# A nanobody against a DUF2249 domain-containing protein

A tyrosine on one of the target's helices lies amid a patch of prolines and other hydrophobic residues, bordered by arginines. The target is a DUF2249 domain-containing protein from unclassified Gammaproteobacteria, and the sequence may represent just one domain. The binder is a nanobody (VHH). All structures and effects described here are computed predictions about the interface, not measurements.

Target sequence: MRAKEITLDACDLEPPEPYELATAALKNLQPGEYVRLLIPRQPRILYPWLAEHSFMATTRRINDELFEIFIWAGHDTDTGSEINHMLK

Starting nanobody: EVQLQESGGGLVQAGGSLRLSCAASGRTSSIFAMGWFRQAPGKEREFVAEILWFDGFKYYADSVKGRFTISRDNAKNTVYLQMNSLKPEDTAVYYCAASRDFYGDVDYWGQGTQVTVSS

Numbering is sequential along each chain and follows no antibody scheme. The tyrosine is target Tyr19, which all three binding loops (CDRs) initially touch. Each variant is made from the running best and compared with it, and every substitution is in the binder.

## 1. p.Phe57Leu

The CDR2 substitution p.Phe57Leu is predicted to destabilize the complex greatly. Phenylalanine lies against Pro48, Trp49 and Glu52 on a target helix, whereas the leucine variant cannot be placed reliably. Leucine is hydrophobic too, but may lack the flat face needed to cover this surface.

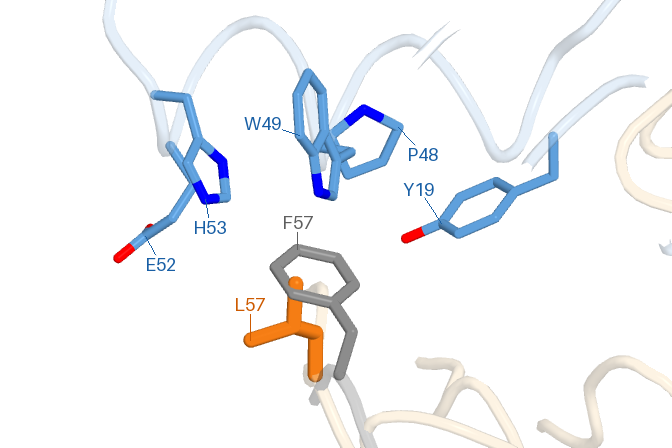
Close-up of p.Phe57Leu, with the old side chain gray, the new one orange, and target Tyr19, Pro48, Trp49, Glu52 and His53 blue. Throughout, dashed lines are the polar contacts of just the one model drawn; the discussion ignores those that don't recur across predictions.

## 2. p.Asp107Ala

In CDR3, p.Asp107Ala is predicted to stabilize the complex and becomes the running best. Neither residue touches the target consistently. Elsewhere, binder Tyr103 gains target Pro43, while binder Phe54 leaves target Tyr19. The benefit may be indirect, but the contacts do not explain it.

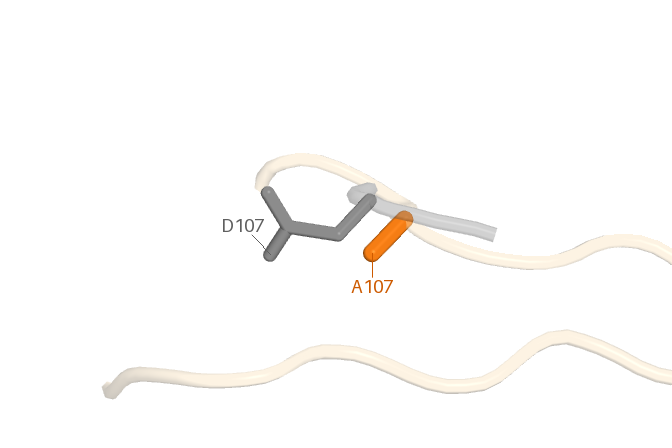
Close-up of p.Asp107Ala, with no target residue near enough to draw.

## 3. p.Arg100Asn and p.Asp105Arg

Together, p.Arg100Asn and p.Asp105Arg in CDR3 are predicted to destabilize the complex. Position 100 only grazes target Pro15 either way, but position 105 loses its salt bridge to target Arg41. Binder Asp101 also leaves Pro15, and binder Phe102 loses its backbone hydrogen bond to target Arg44. Repulsion between arginines is plausible, although neither substitution is isolated.

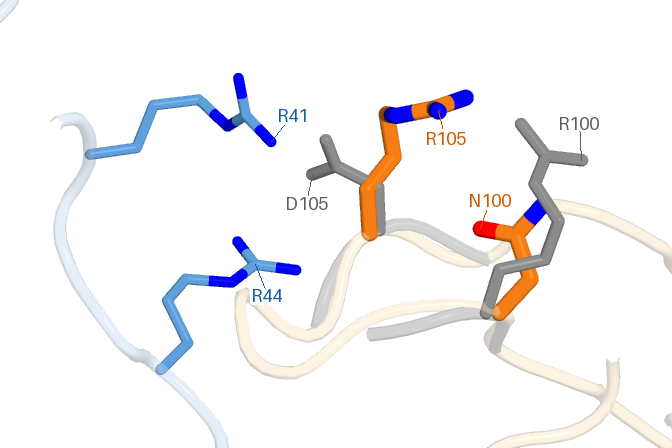
Close-up of p.Arg100Asn and p.Asp105Arg with target Arg41 and Arg44.

## 4. p.Phe32Leu

A large predicted destabilization follows p.Phe32Leu in CDR1. The phenylalanine ring spans target Pro16, Tyr19 and Ile45, while leucine meets only Pro15. The smaller side chain apparently cannot bridge these hydrophobic groups.

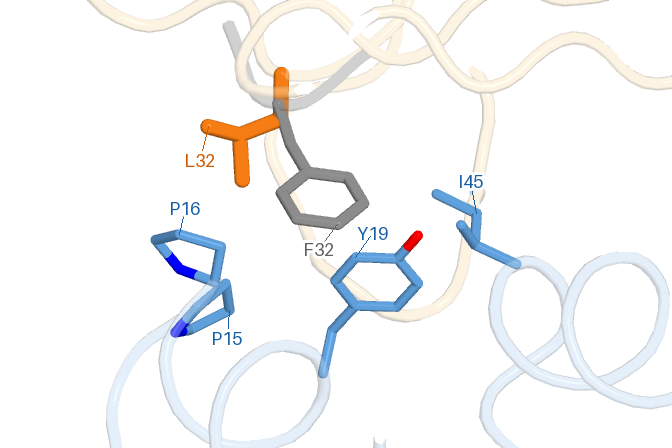
Close-up of p.Phe32Leu with target Pro15, Pro16, Tyr19 and Ile45.

## 5. p.Phe102Met

The CDR3 substitution p.Phe102Met is predicted to stabilize the complex and is carried forward. Both side chains nestle among target Pro18, Tyr19, Pro43 and Leu46, and the backbone hydrogen bonds to target Arg44 and Ile45 persist. Since the partners are unchanged, one can only infer that a slimmer side chain fits more comfortably.

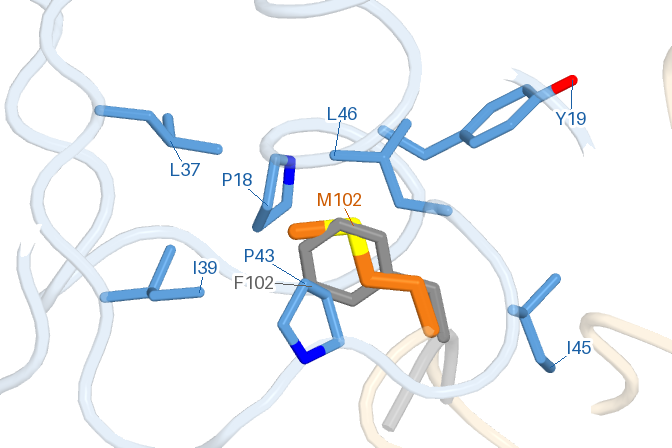
Close-up of p.Phe102Met with target residues including Pro18, Tyr19, Pro43 and Leu46.

## 6. p.Asp101Tyr

With p.Asp101Tyr in CDR3, the complex is predicted to be strongly destabilized. Tyrosine still touches target Pro15 but cannot form aspartate's salt bridge to target Arg41. Binder Met102 and Tyr103 lose target Leu46 and Ile39, respectively, and binder Tyr59 loses its hydrogen bond to target Arg44. Although binder Phe54 gains target Tyr19 and Glu20, the bulky new ring may displace CDR3.

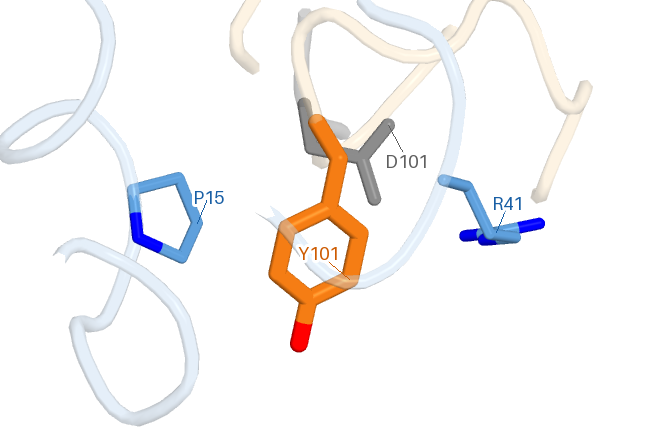
Close-up of p.Asp101Tyr with target Pro15 and Arg41.

## 7. p.Phe57Ile

The substitution p.Phe57Ile is predicted to destabilize the complex severely. Isoleucine keeps target Trp49 and Glu52 but loses Pro48. Binder Asp55 gains a hydrogen bond to Trp49, yet it and binder Leu52 stop nestling against target Tyr19, and binder Phe54 leaves target Pro16. Replacing the ring seems to unsettle CDR2 as a whole.

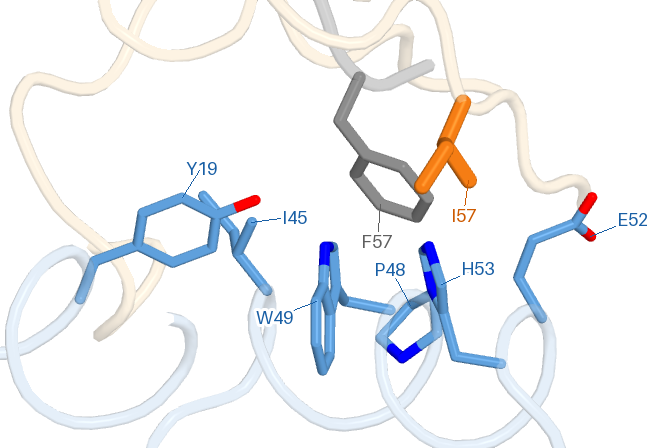
Close-up of p.Phe57Ile with target residues including Tyr19, Pro48, Trp49 and Glu52.

## 8. p.Phe57Met

For p.Phe57Met, the prediction is a large destabilization. Of the ring's target partners, methionine retains only Glu52. Binder Tyr59 picks up target Trp49 but gives up its hydrogen bond to target Arg44. A flexible chain appears to be a poor stand-in for a rigid aromatic face here.

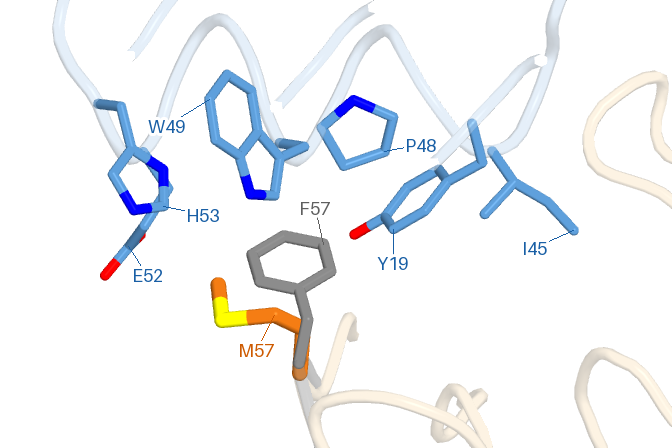
Close-up of p.Phe57Met with target residues including Pro48, Trp49 and Glu52.

## 9. p.Met102Val

Introducing p.Met102Val is predicted to stabilize the complex, giving a new running best. Valine trades target Pro18 for Ile45, keeping Tyr19, Pro43, Leu46 and the backbone hydrogen bonds. Its β-branched shape favors an extended backbone, which may suit that pairing. The gain comes despite the loss of polar links from binder Glu50 and Tyr59 to target Arg44, and from binder Asp101 to target Arg41.

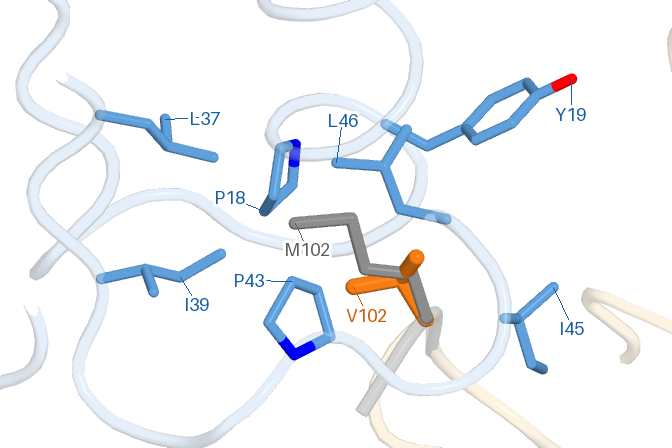
Close-up of p.Met102Val with target residues including Pro18, Tyr19, Pro43, Ile45 and Leu46.

## 10. p.Glu50Val and p.Asp55Leu

Combining p.Glu50Val and p.Asp55Leu in CDR2 is predicted to destabilize the complex greatly. Beforehand, binder Glu50 only brushes target Ile45, while binder Asp55 rests against target Tyr19 and hydrogen-bonds to it. Afterward, no dependable binding arrangement emerges. Leucine's side chain cannot make that bond, but either substitution could be responsible.

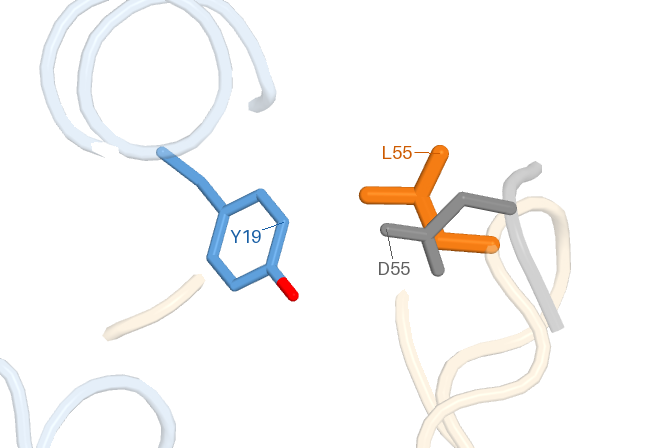
Close-up of p.Asp55Leu with target Tyr19.

## 11. p.Ala33Val and p.Tyr59His

The pair p.Ala33Val in CDR1 and p.Tyr59His in CDR2 is predicted to destabilize the complex. Valine meets target Ile45 more fully than alanine does, and histidine preserves tyrosine's contact with target Pro48. Binder Phe54 gains target Tyr19, but binder Asp101 and Val102 lose target Pro15 and Leu46, respectively. CDR3 may be nudged aside, though by which substitution is unclear.

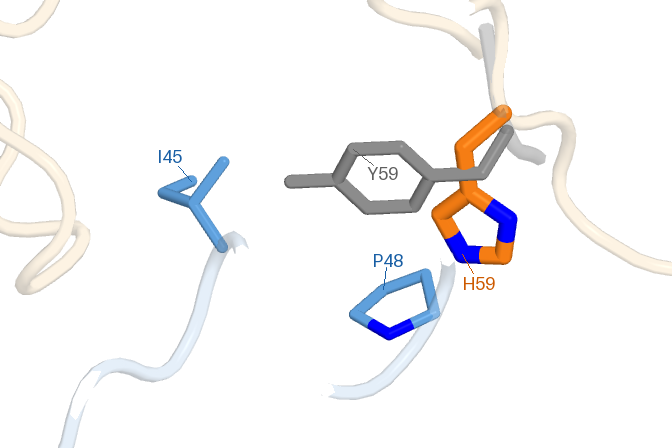
Close-up of p.Tyr59His with target Ile45 and Pro48.

## 12. p.Phe57Val

Strong destabilization is predicted for p.Phe57Val. In the running best, the ring covers target Pro48, Trp49, Glu52 and His53; with valine, the binder's placement becomes uncertain. Taken with leucine, isoleucine and methionine, this suggests that hydrophobicity alone is insufficient here.

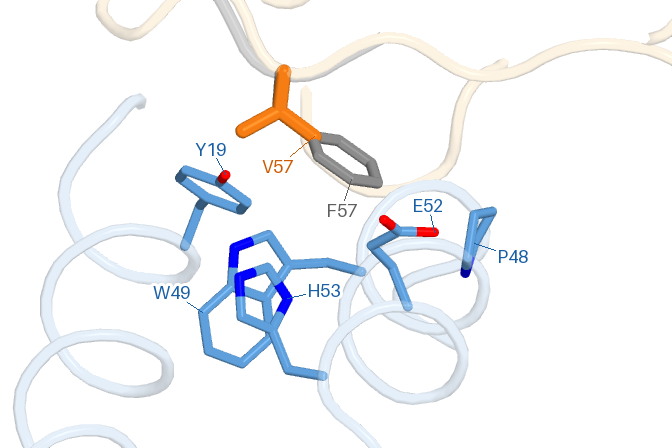
Close-up of p.Phe57Val, overlaid on the earlier design's pose, with target Tyr19, Pro48, Trp49, Glu52 and His53.

## 13. p.Leu52Tyr

In CDR2, p.Leu52Tyr is predicted to destabilize the complex sharply. Tyrosine keeps leucine's contacts with target Tyr19 and Ile45 and even adds a hydrogen bond to the Ile45 backbone. The contacts therefore do not explain the result, although crowding by the larger ring is possible.

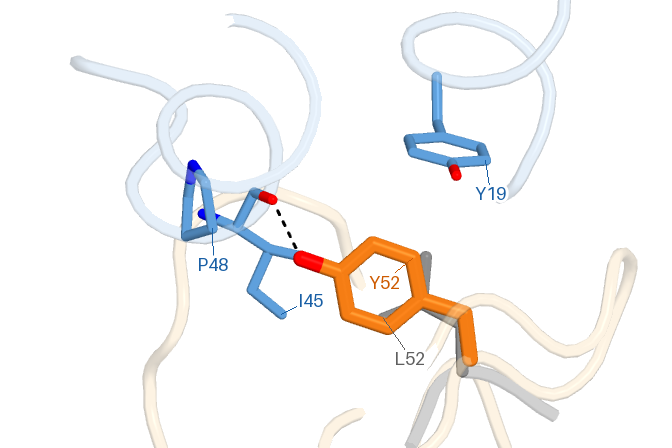
Close-up of p.Leu52Tyr with target Tyr19, Ile45 and Pro48.

## 14. p.Asp105Glu

The substitution p.Asp105Glu leaves predicted stability essentially unchanged, and the running best keeps aspartate. The longer glutamate preserves the charge but loses the salt bridge to target Arg41 and finds no lasting partner. That bridge therefore seems to contribute little, and its loss alone is unlikely to explain variant 3.

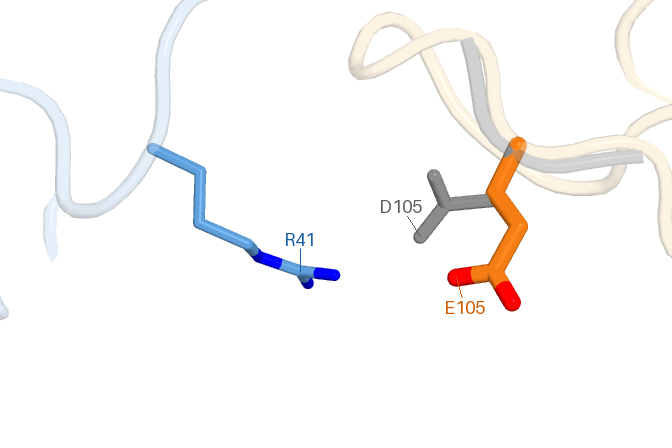
Close-up of p.Asp105Glu with target Arg41.

## 15. p.Glu50Lys

The charge reversal p.Glu50Lys is predicted to destabilize the complex. Both residues merely skim target Ile45, and binder Phe54 gains target Tyr19, so direct contacts offer no explanation. Since glutamate pairs with target Arg44 in the starting design, a positive charge here may be repelled by that arginine.

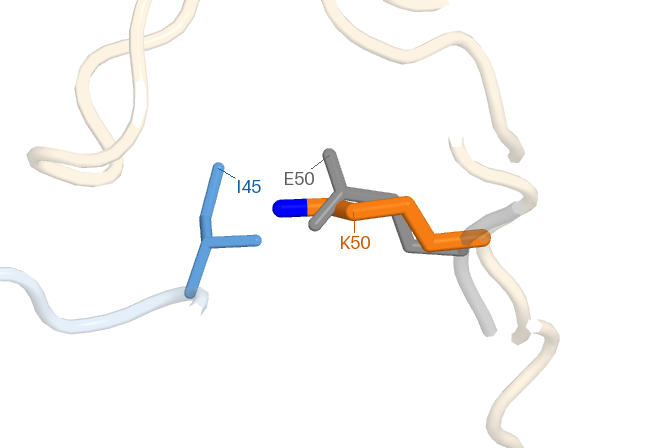
Close-up of p.Glu50Lys with target Ile45.

## 16. p.Tyr103Trp

In CDR3, p.Tyr103Trp is predicted to cause a large destabilization. Tryptophan keeps target Ile39 and Arg41, exchanges Pro40 for Pro43, and forms a backbone hydrogen bond to Arg44, while binder Val102 loses its own bond to that residue. Binder Asp55 also loses its packing with target Tyr19. Val102 gains target Pro18, and binder Glu50 and Tyr59 regain their links to Arg44, but these gains apparently cannot offset an awkward fit of the larger ring.

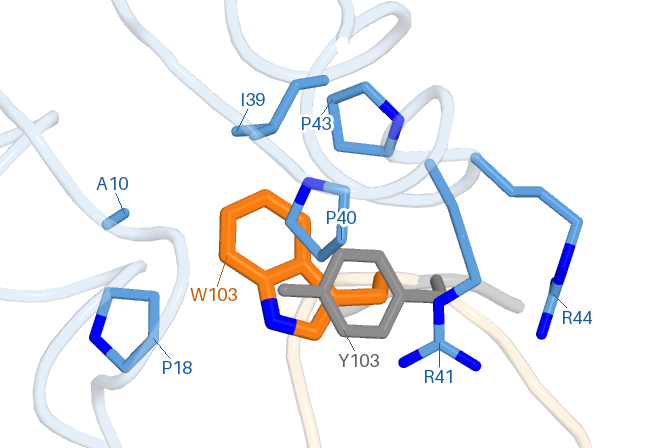
Close-up of p.Tyr103Trp with target residues including Ile39, Pro40, Arg41, Pro43 and Arg44.

## 17. p.Leu52Val and p.Phe54Ile

Made together in CDR2, p.Leu52Val and p.Phe54Ile are predicted to stabilize the complex, and both enter the running best. Valine keeps target Tyr19 but relinquishes Ile45. Isoleucine reaches target Pro16, Tyr19 and Glu20, where phenylalanine touches only Pro16. Smaller branched side chains may let the loop settle around Tyr19, though neither substitution can be credited alone.

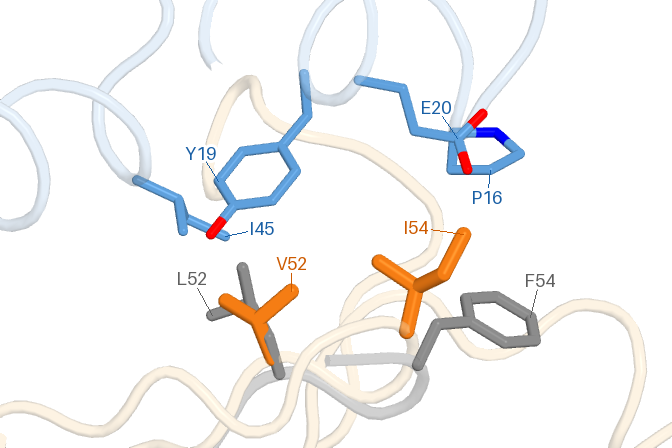
Close-up of p.Leu52Val and p.Phe54Ile with target Pro16, Tyr19, Glu20 and Ile45.

## 18. p.Gly104Arg

The CDR3 substitution p.Gly104Arg is predicted to destabilize the complex. Arginine leans against target Ile45, which glycine scarcely reaches, and binder Tyr103 gains target Pro43. These added contacts do not account for the outcome. The cost may lie in lost backbone flexibility or in positive charge near target Arg44.

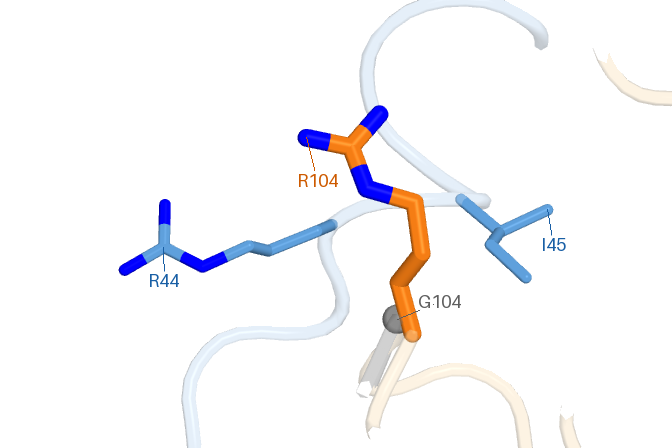
Close-up of p.Gly104Arg with target Arg44 and Ile45.

## The resulting design

The overall best is variant 17, carrying p.Leu52Val, p.Phe54Ile, p.Phe102Val (reached through methionine) and p.Asp107Ala. It is predicted to form a much more stable complex than the starting design, and its interface is modelled with confidence.

Final nanobody: EVQLQESGGGLVQAGGSLRLSCAASGRTSSIFAMGWFRQAPGKEREFVAEIVWIDGFKYYADSVKGRFTISRDNAKNTVYLQMNSLKPEDTAVYYCAASRDVYGDVAYWGQGTQVTVSS

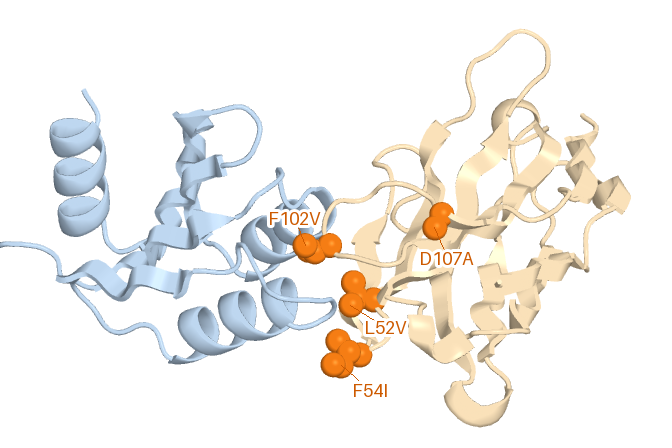
The final complex, with the target pale blue, the binder pale orange, and side chains that differ from the start as orange spheres.

## What this target asks of a binder

The predictions favor phenylalanine at binder position 32, spanning target Pro16, Tyr19 and Ile45, and at 57, covering the helix at target Pro48 and Trp49. Around target Tyr19, they favor compact hydrophobic residues: Val52 and Ile54 as a pair, and Val102, whose backbone also bonds to target Arg44 and Ile45. The modelled interface further retains binder Asp55, hydrogen-bonded to Tyr19, binder Tyr59 against target Ile45 and Pro48, and binder Tyr103 along target Ile39, Pro40 and Arg41. Outside the interface, alanine is preferred to aspartate at binder position 107.

The predictions disfavor aliphatic replacements at binder positions 32 and 57, bulkier side chains at 52, 101 and 103, and new positive charges near the target's arginines, as at 50, 104 and possibly 105. Overall, they appear to reward a close hydrophobic fit more than any individual salt bridge.